# Side-chain mutations in a minibinder designed against a coenzyme Q-binding protein

The target was the coenzyme Q-binding protein COQ10 START domain-containing protein from Agaricineae.

Target sequence: MSPSDSHVPPVLSEHVFHVKSSILIDAPRDKVWEILMDFPSYEKWNTFARHMTFTNPGKVPLEDQTISEGKHLKIVANMAPSLSEPSYMNRGDAFCIVSHFEPENYRVAWKSDMMPGFLLATERWQILTVDEATGKTKYETFEVFDGLLAYFVKFFVGAKLERGFAAAGESLKKYAEEQNNQA

Starting minibinder sequence: QDLLEELKEELFEFLEELKKQGLSDAEIAAKVDAFNEKIVEKYGDDDDDDGEDALDEFVPFLYEPSI

Modelled complex:
Amino acid sequence: MSPSDSHVPPVLSEHVFHVKSSILIDAPRDKVWEILMDFPSYEKWNTFARHMTFTNPGKVPLEDQTISEGKHLKIVANMAPSLSEPSYMNRGDAFCIVSHFEPENYRVAWKSDMMPGFLLATERWQILTVDEATGKTKYETFEVFDGLLAYFVKFFVGAKLERGFAAAGESLKKYAEEQNNQA
Amino acid sequence: QDLLEELKEELFEFLEELKKQGLSDAEIAAKVDAFNEKIVEKYGDDDDDDGEDALDEFVPFLYEPSI
Repeated sequence: MSPSDSHVPPVLSEHVFHVKSSILIDAPRDKVWEILMDFPSYEKWNTFARHMTFTNPGKVPLEDQTISEGKHLKIVANMAPSLSEPSYMNRGDAFCIVSHFEPENYRVAWKSDMMPGFLLATERWQILTVDEATGKTKYETFEVFDGLLAYFVKFFVGAKLERGFAAAGESLKKYAEEQNNQA
Repeated sequence: QDLLEELKEELFEFLEELKKQGLSDAEIAAKVDAFNEKIVEKYGDDDDDDGEDALDEFVPFLYEPSI
């Protein structure tokens, strides 16, 4: 089974390690999606993903900062989540490729482009659905990890990633609900 | 800094050894757990701040492929 034929979305139990977080947001799904897709504005609200920059393969920023499949993406994260810029010790830098962009299905994914897959392969998903019981937007995010380094990520970084993903969801909720209440 | 490079060298030597063995997921996890305990003991429980600094910098090294 080639990577192009992989499960979409991934089956979490089939991977060495995964991190998952979800939260209910009292705002329309289209509004939450607009906020989620407004990457240049992340520093205003996202306590985890502080900067999101689309680049060429050489990490040079593109003029067009809209998302599309195949674009490279540079992420600066605060592993001690807050609106402040991360300290050296809490700064996470990632270089990824957008692997899936499905706005009609309210989902997006990117994968790491830094190591051979036997060493580390990752894919982060973000998905919006409408929660049938409440009518609210359900924001779900997860990342799957494979390769030998996934065991080290689990041990040393796993709890910090869980905290970071939860913070991203909580800050998205706060910002989206504030924007929605202005109506 | 010198200790961080020593830690990285130990890690990649260990990974090379694991790659040679046809281990189950459970066997890999057990060996990694033992290796991690050794690393924490060697670099984390040191009155000299050099060991603490190496482990503190190893975690950010792991962030890069993980986010």

All structures and changes in binding described here were predicted by a computational model, not measured.

## Contacts along the target's aromatic helix

The first mutant changed Val59 to Asn in the binder's third helix, where the valine lay against the target's Phe156 and Lys160. Predicted binding was weaker, and the model could not place the mutant with confidence. A polar amide was probably a poor substitute for a hydrocarbon side chain beside an aromatic ring. The starting design remained the baseline.

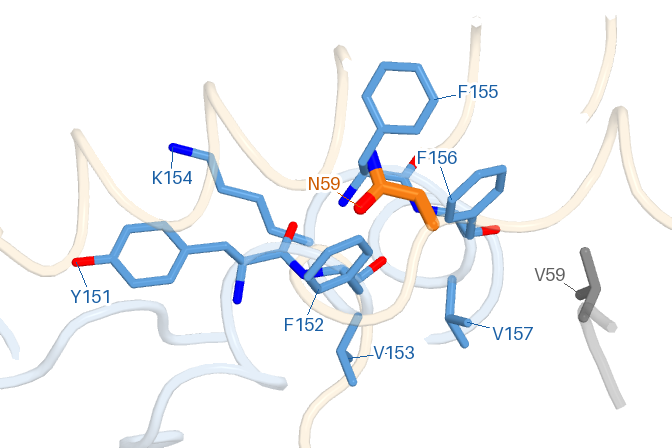
Val59 to Asn, overlaid on the baseline pose near the target's Phe156 and Val157, with the old side chain in gray, the new one in orange and target residues in blue. Only one of the repeated predictions is pictured each time, with dashes for its possible hydrogen bonds; the text counts only contacts that most of the models share.

In the binder's second helix, Asn36, which touched the target's Phe152, Phe155 and Phe156, was changed to Ala. Predicted affinity rose, and this mutant became the baseline. The alanine still met Phe155 and Phe156, while the binder's Glu37 reached Phe155 and its Asp25 formed a hydrogen bond to the target's Tyr151. Alanine favors helices and has no polar group to bury, so it probably suited this aromatic surface better.

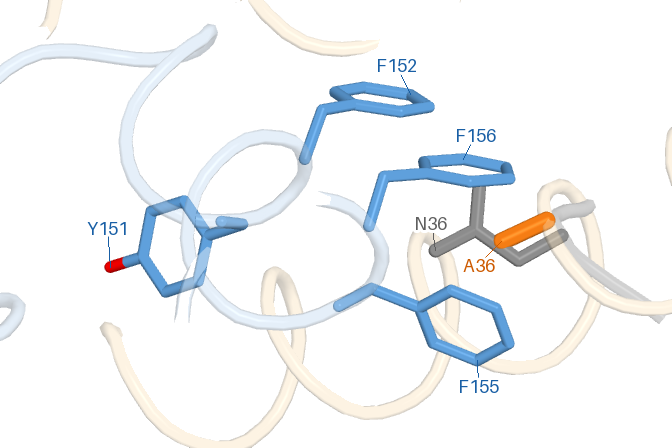
Asn36 to Ala, with the target's Tyr151, Phe152, Phe155 and Phe156.

Lys19 to His altered a residue in the binder's first helix that rested on Phe118, in a target loop. Predicted binding was essentially unchanged, and the lysine was kept. Histidine made the same contact, suggesting that either side chain could cover this ring.

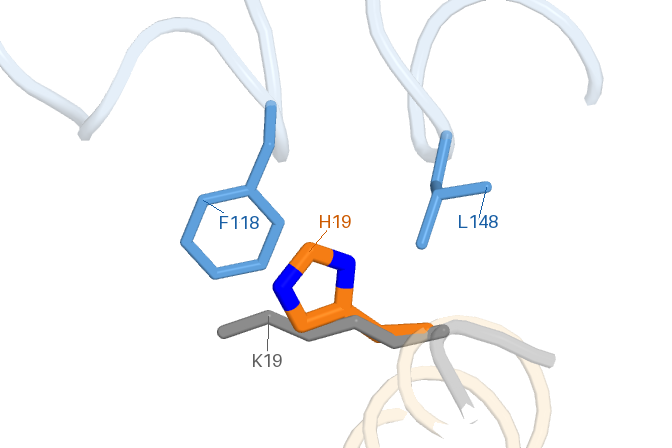
Lys19 to His, with the target's Phe118 and Leu148.

The next mutation, Phe61 to Tyr, fell in the binder's third helix, at a residue then without a stable target contact. The mutant was less likely to bind, by the model, and was set aside. It had no reliable pose, and the contacts did not explain why an added hydroxyl mattered.

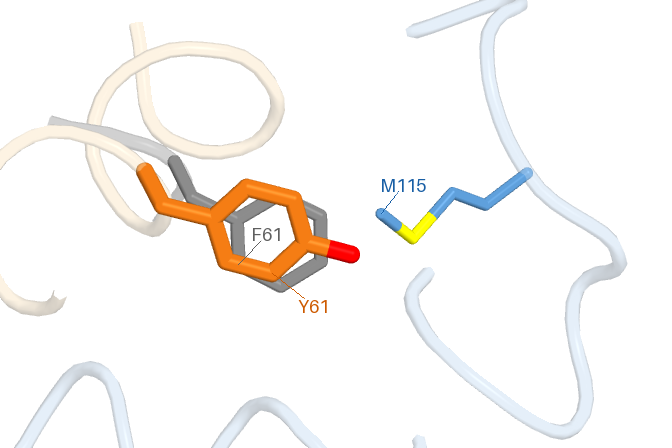
Phe61 to Tyr, with the target's Met115.

The binder's neighboring Leu62, which nestled against the target's Phe152, Phe156 and Val157, was changed to Val. The result was a predicted loss, so leucine stayed. No confident complex emerged. Valine is shorter and less favorable in a helix, and may have failed to fill this hydrophobic site.

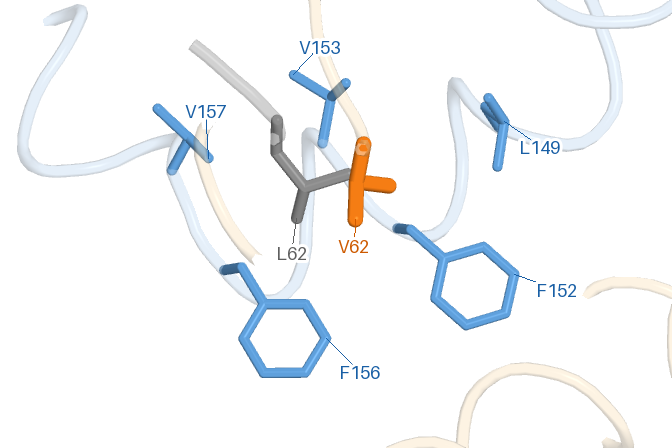
Leu62 to Val, with the target's Leu149, Phe152, Val153, Phe156 and Val157.

Val32 to Ser changed a residue in the binder's second helix that faced the target's Tyr151 and Phe152. Predicted binding was much stronger, and the mutant became the baseline. Serine kept both contacts. The binder's Ala36 now reached Phe152 and its Ile39 reached Phe156, although the hydrogen bond from its Asp25 was lost. The smaller side chain probably let the helix settle more snugly on the target's rings.

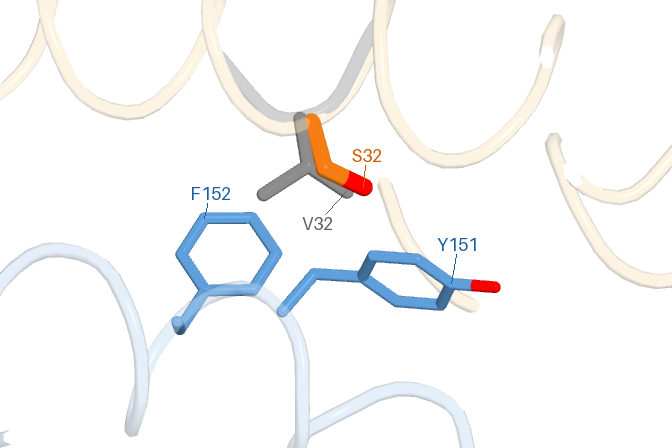
Val32 to Ser, with the target's Tyr151 and Phe152.

## Peripheral contacts and the patch around the target's Phe156

Glu57, in the binder's third helix, only grazed the target's Met89 and was changed to Val. Predicted affinity held steady, and the mutation was not retained. The valine found no lasting partner, consistent with a peripheral position that contributed little.

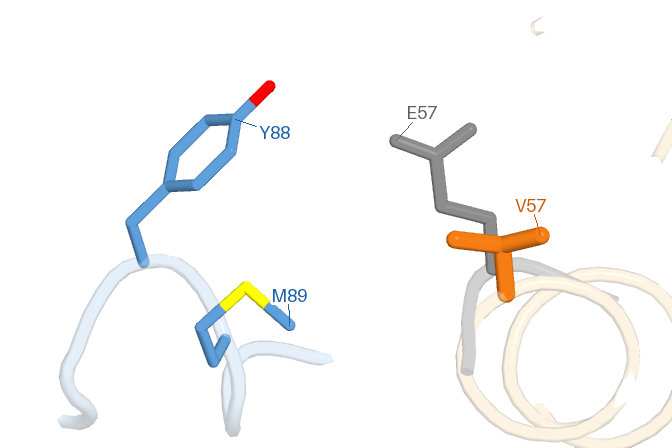
Glu57 to Val, with the target's Tyr88 and Met89.

Glu37 to Pro replaced a residue in the binder's second helix that leaned on the target's Phe155. Predicted affinity fell, and the baseline stood. Proline did not maintain that contact, and contacts along the binder's third helix shifted too. Lacking a backbone amide hydrogen, proline may also have distorted the helix that carried the binder's Ser32 and Ala36.

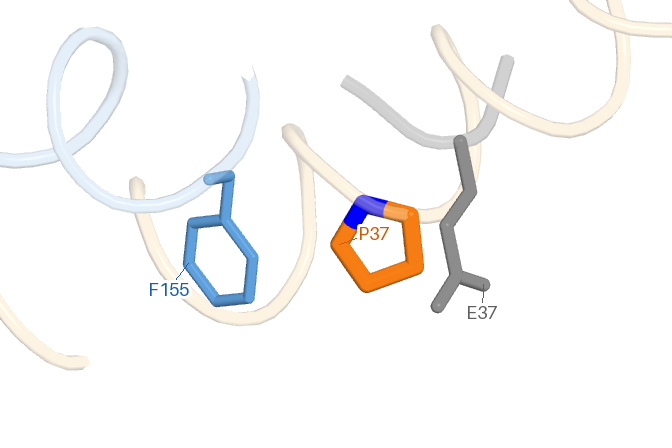
Glu37 to Pro, with the target's Phe155.

Phe58, in the binder's third helix, lay against the target's Phe156 and was mutated to Tyr. This brought a large predicted loss and was discarded. The model gave no dependable pose. One plausible reason was that the hydroxyl entered nonpolar surroundings without a hydrogen-bonding partner.

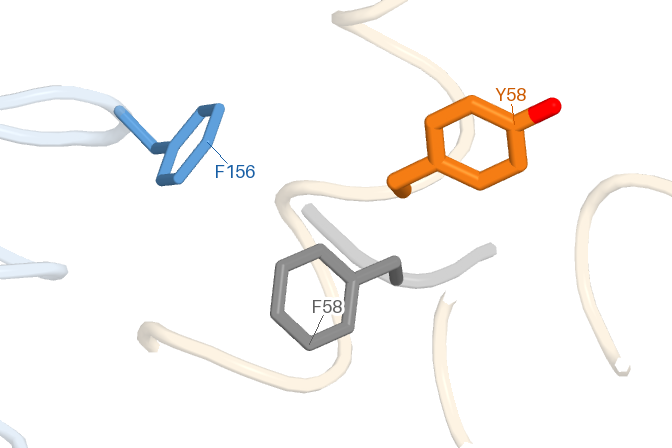
Phe58 to Tyr, with the target's Phe156.

Leu62 to Arg revisited the binder's leucine, which in this baseline touched the target's Phe156 and Val157. The mutant was far less likely to bind, by the model, and was dropped. Its position on the target was uncertain, but burying a long, charged side chain among hydrophobic residues would be expected to be costly.

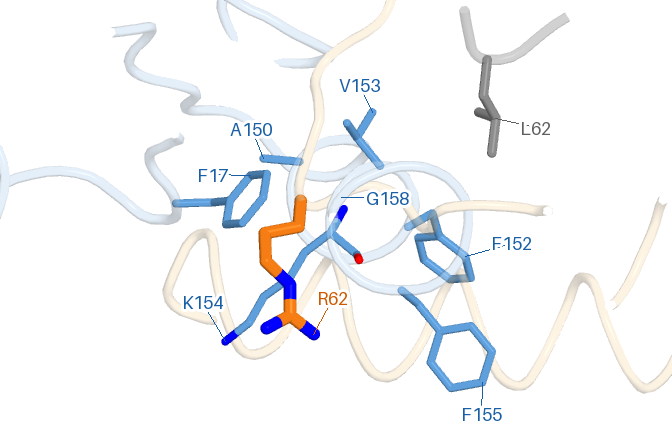
Leu62 to Arg, overlaid on the baseline pose, with the target's Phe17, Phe152, Val153 and Phe155.

Another mutant changed Leu62 to His at the same site beside the target's Phe156 and Val157. Predicted binding was much weaker, and leucine was again retained. Here too the pose was unresolved. Together, the valine, arginine and histidine mutants suggested that the site needed both leucine's reach and its nonpolar character.

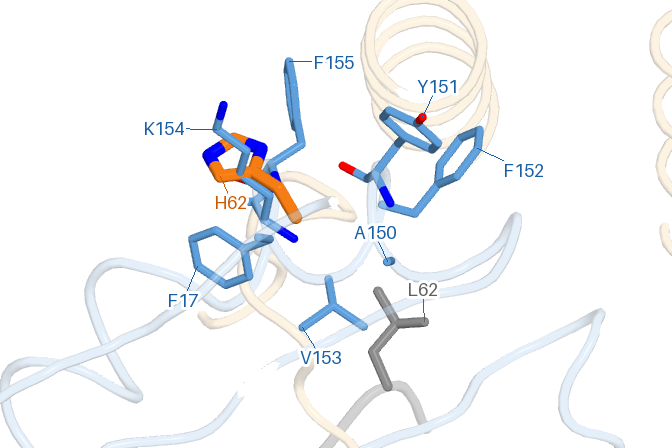
Leu62 to His, overlaid on the baseline pose, with the target's Phe17, Tyr151, Phe152, Val153 and Phe155.

## The pocket between the target's strands, loops and helix

Tyr63 to Phe removed a hydroxyl from the binder's third helix, where the tyrosine touched the target's Met79, Asn90, Gly92, Val157 and Lys160. The outcome was a predicted gain, and the mutant became the baseline. Phenylalanine kept Met79 and Gly92 but exchanged the other partners for the target's Phe48, Ala77 and Leu161. The binder's Phe61 also came to rest on the target's Met115. Without its hydroxyl, the ring could apparently occupy a more hydrophobic part of the pocket.

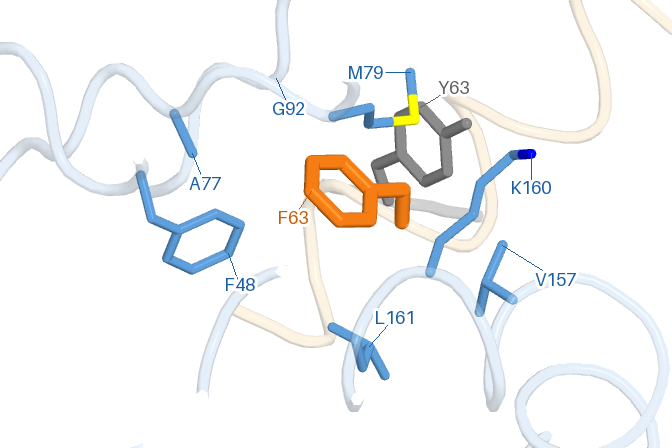
Tyr63 to Phe, with the target's Phe48, Ala77, Met79, Gly92, Val157, Lys160 and Leu161.

The binder's Phe61, now against Met115 in a target loop, was changed to Leu. Predicted affinity fell sharply, and the phenylalanine stayed. Leucine made no stable target contact, and the binder's Phe12, Leu62 and Glu64 lost contacts with the target's Leu119, Val153 and Met114, respectively. Since tyrosine had also fared poorly, the position seemed to favor an unsubstituted aromatic ring, perhaps partly to support the binder's own fold.

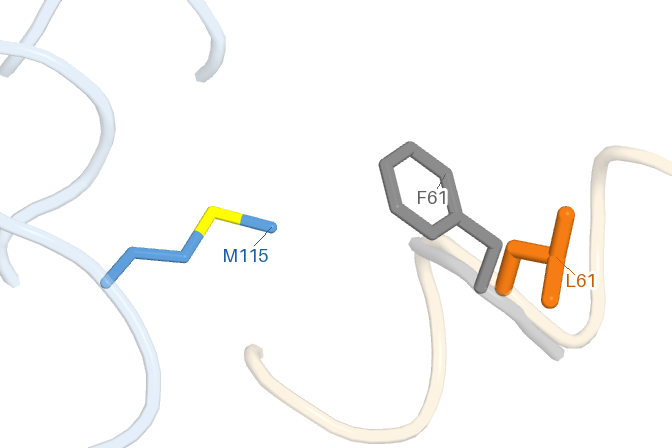
Phe61 to Leu, with the target's Met115.

Ser66 to Met lengthened a side chain at the end of the binder's third helix, where serine touched the target's Phe145 and Leu161. The predicted loss was large, and the mutation was rejected. The model found no convincing placement. Although methionine matched the hydrophobic neighbors chemically, there was probably too little room for it.

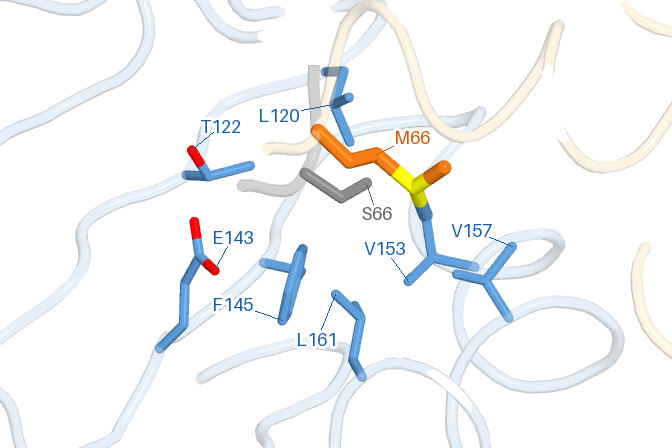
Ser66 to Met, with the target's Leu120, Thr122, Glu143, Phe145, Val153, Val157 and Leu161.

## Around the target's Tyr151 and Met79, and the binder's outer surface

Asp25, in the binder's second helix, only brushed the target's Tyr151 and was changed to Met. Predicted binding was about the same, so the baseline was unaltered. Methionine reached the target's Val16, but this contact, probably at the edge of the interface, brought no evident benefit.

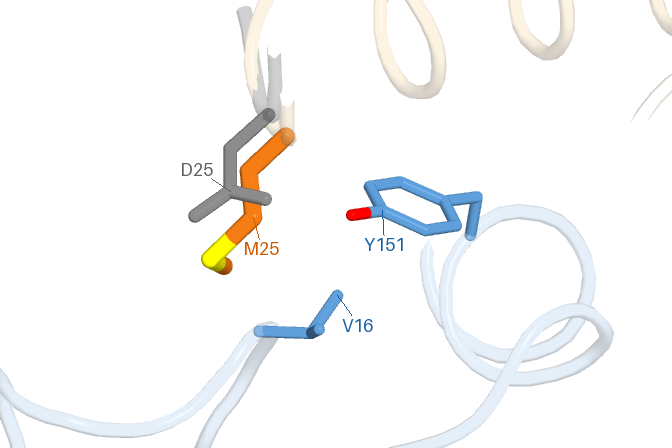
Asp25 to Met, with the target's Val16 and Tyr151.

Pro60 to Val replaced a proline in the binder's third helix that rested on the target's Met79. The mutant was more likely to bind, by the model, and became the baseline. Valine itself made only glancing contact with the target's Met79, Met89 and Arg91. However, the binder's Val59 gained contacts with Met79 and Phe156, and its Glu57 with Met89. Removing proline's backbone constraint may have let these neighbors sit better.

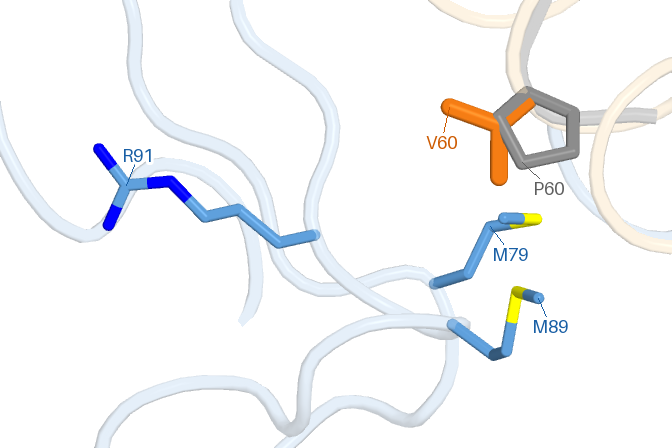
Pro60 to Val, with the target's Met79, Met89 and Arg91.

The binder's Ser32, still against the target's Tyr151 and Phe152, was changed to Glu. Predicted binding weakened, and serine was kept. Glutamate touched both rings, but the binder's Ile28 lost its contact with Tyr151. As both valine and glutamate fared worse than serine, small size probably mattered more here than polarity alone.

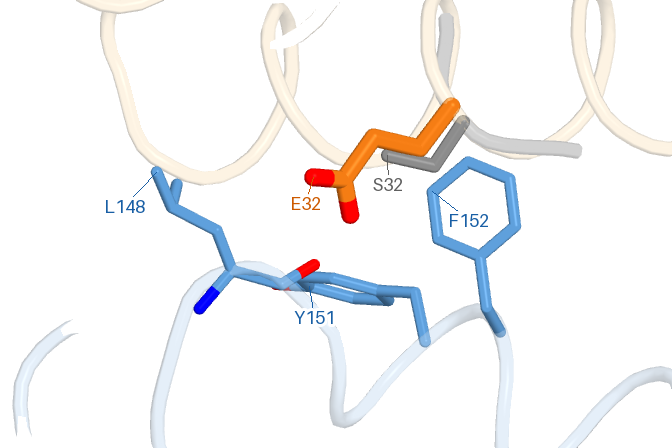
Ser32 to Glu, with the target's Leu148, Tyr151 and Phe152.

Glu16 to Asn changed a residue in the binder's first helix that had no persistent target contact. Predicted affinity hardly moved, and the mutation was not carried forward. Asparagine likewise stayed clear of the target, which probably explained the neutral result.

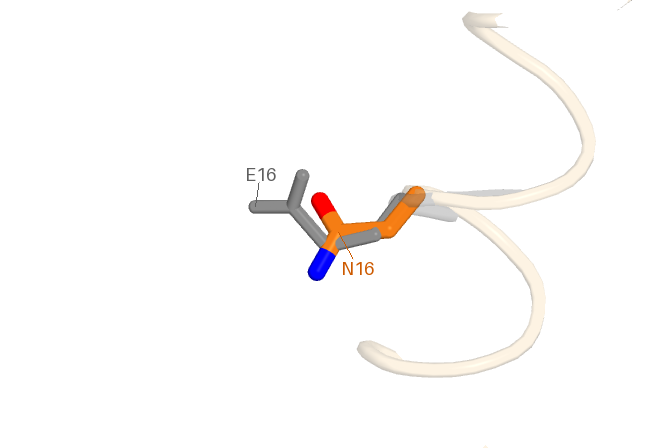
Glu16 to Asn in the binder, with no target residue close enough to be drawn.

## The interface as a whole

The best design combined Asn36 to Ala, Val32 to Ser, Tyr63 to Phe and Pro60 to Val. Its predicted binding was much stronger than that of the starting design, and its interface was modelled with confidence.

Best design sequence: QDLLEELKEELFEFLEELKKQGLSDAEIAAKSDAFAEKIVEKYGDDDDDDGEDALDEFVVFLFEPSI

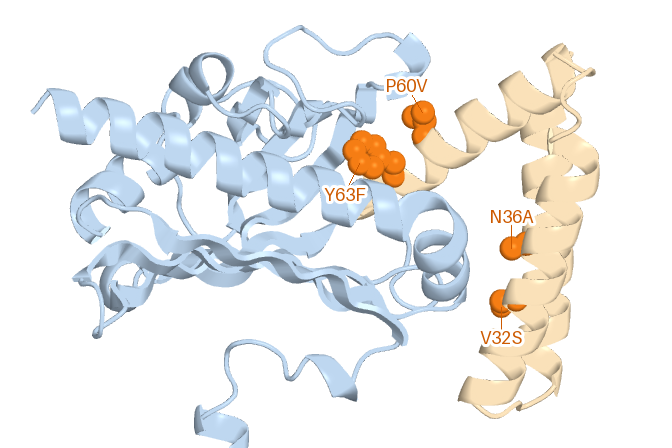
The final complex, with the target in pale blue, the binder in pale orange and side chains that differ from the starting design as orange spheres.

The predictions favored a closely fitted, largely nonpolar surface against the target's Tyr151, Phe152, Phe155 and Phe156. Facing these rings, the binder's second helix did best with small residues, serine at 32 and alanine at 36. Its third helix called for hydrophobic side chains of particular shapes: Phe58, Val59 and Leu62 around the target's Phe156, Phe61 beside the target's Met115, and Phe63 in the pocket lined by the target's Phe48, Ala77, Met79 and Leu161. The binder's position 66 favored compact serine over methionine, and position 60 favored valine over proline. Positions 16, 19, 25 and 57 tolerated the substitutions tried, without predicted gain.

The features to avoid in the binder, by these predictions, were ring hydroxyls at 58, 61 and 63, polar or charged side chains at 59 and 62, smaller hydrophobic replacements at 61 and 62, added bulk at 32 and 66, and proline at the helical positions 37 and 60.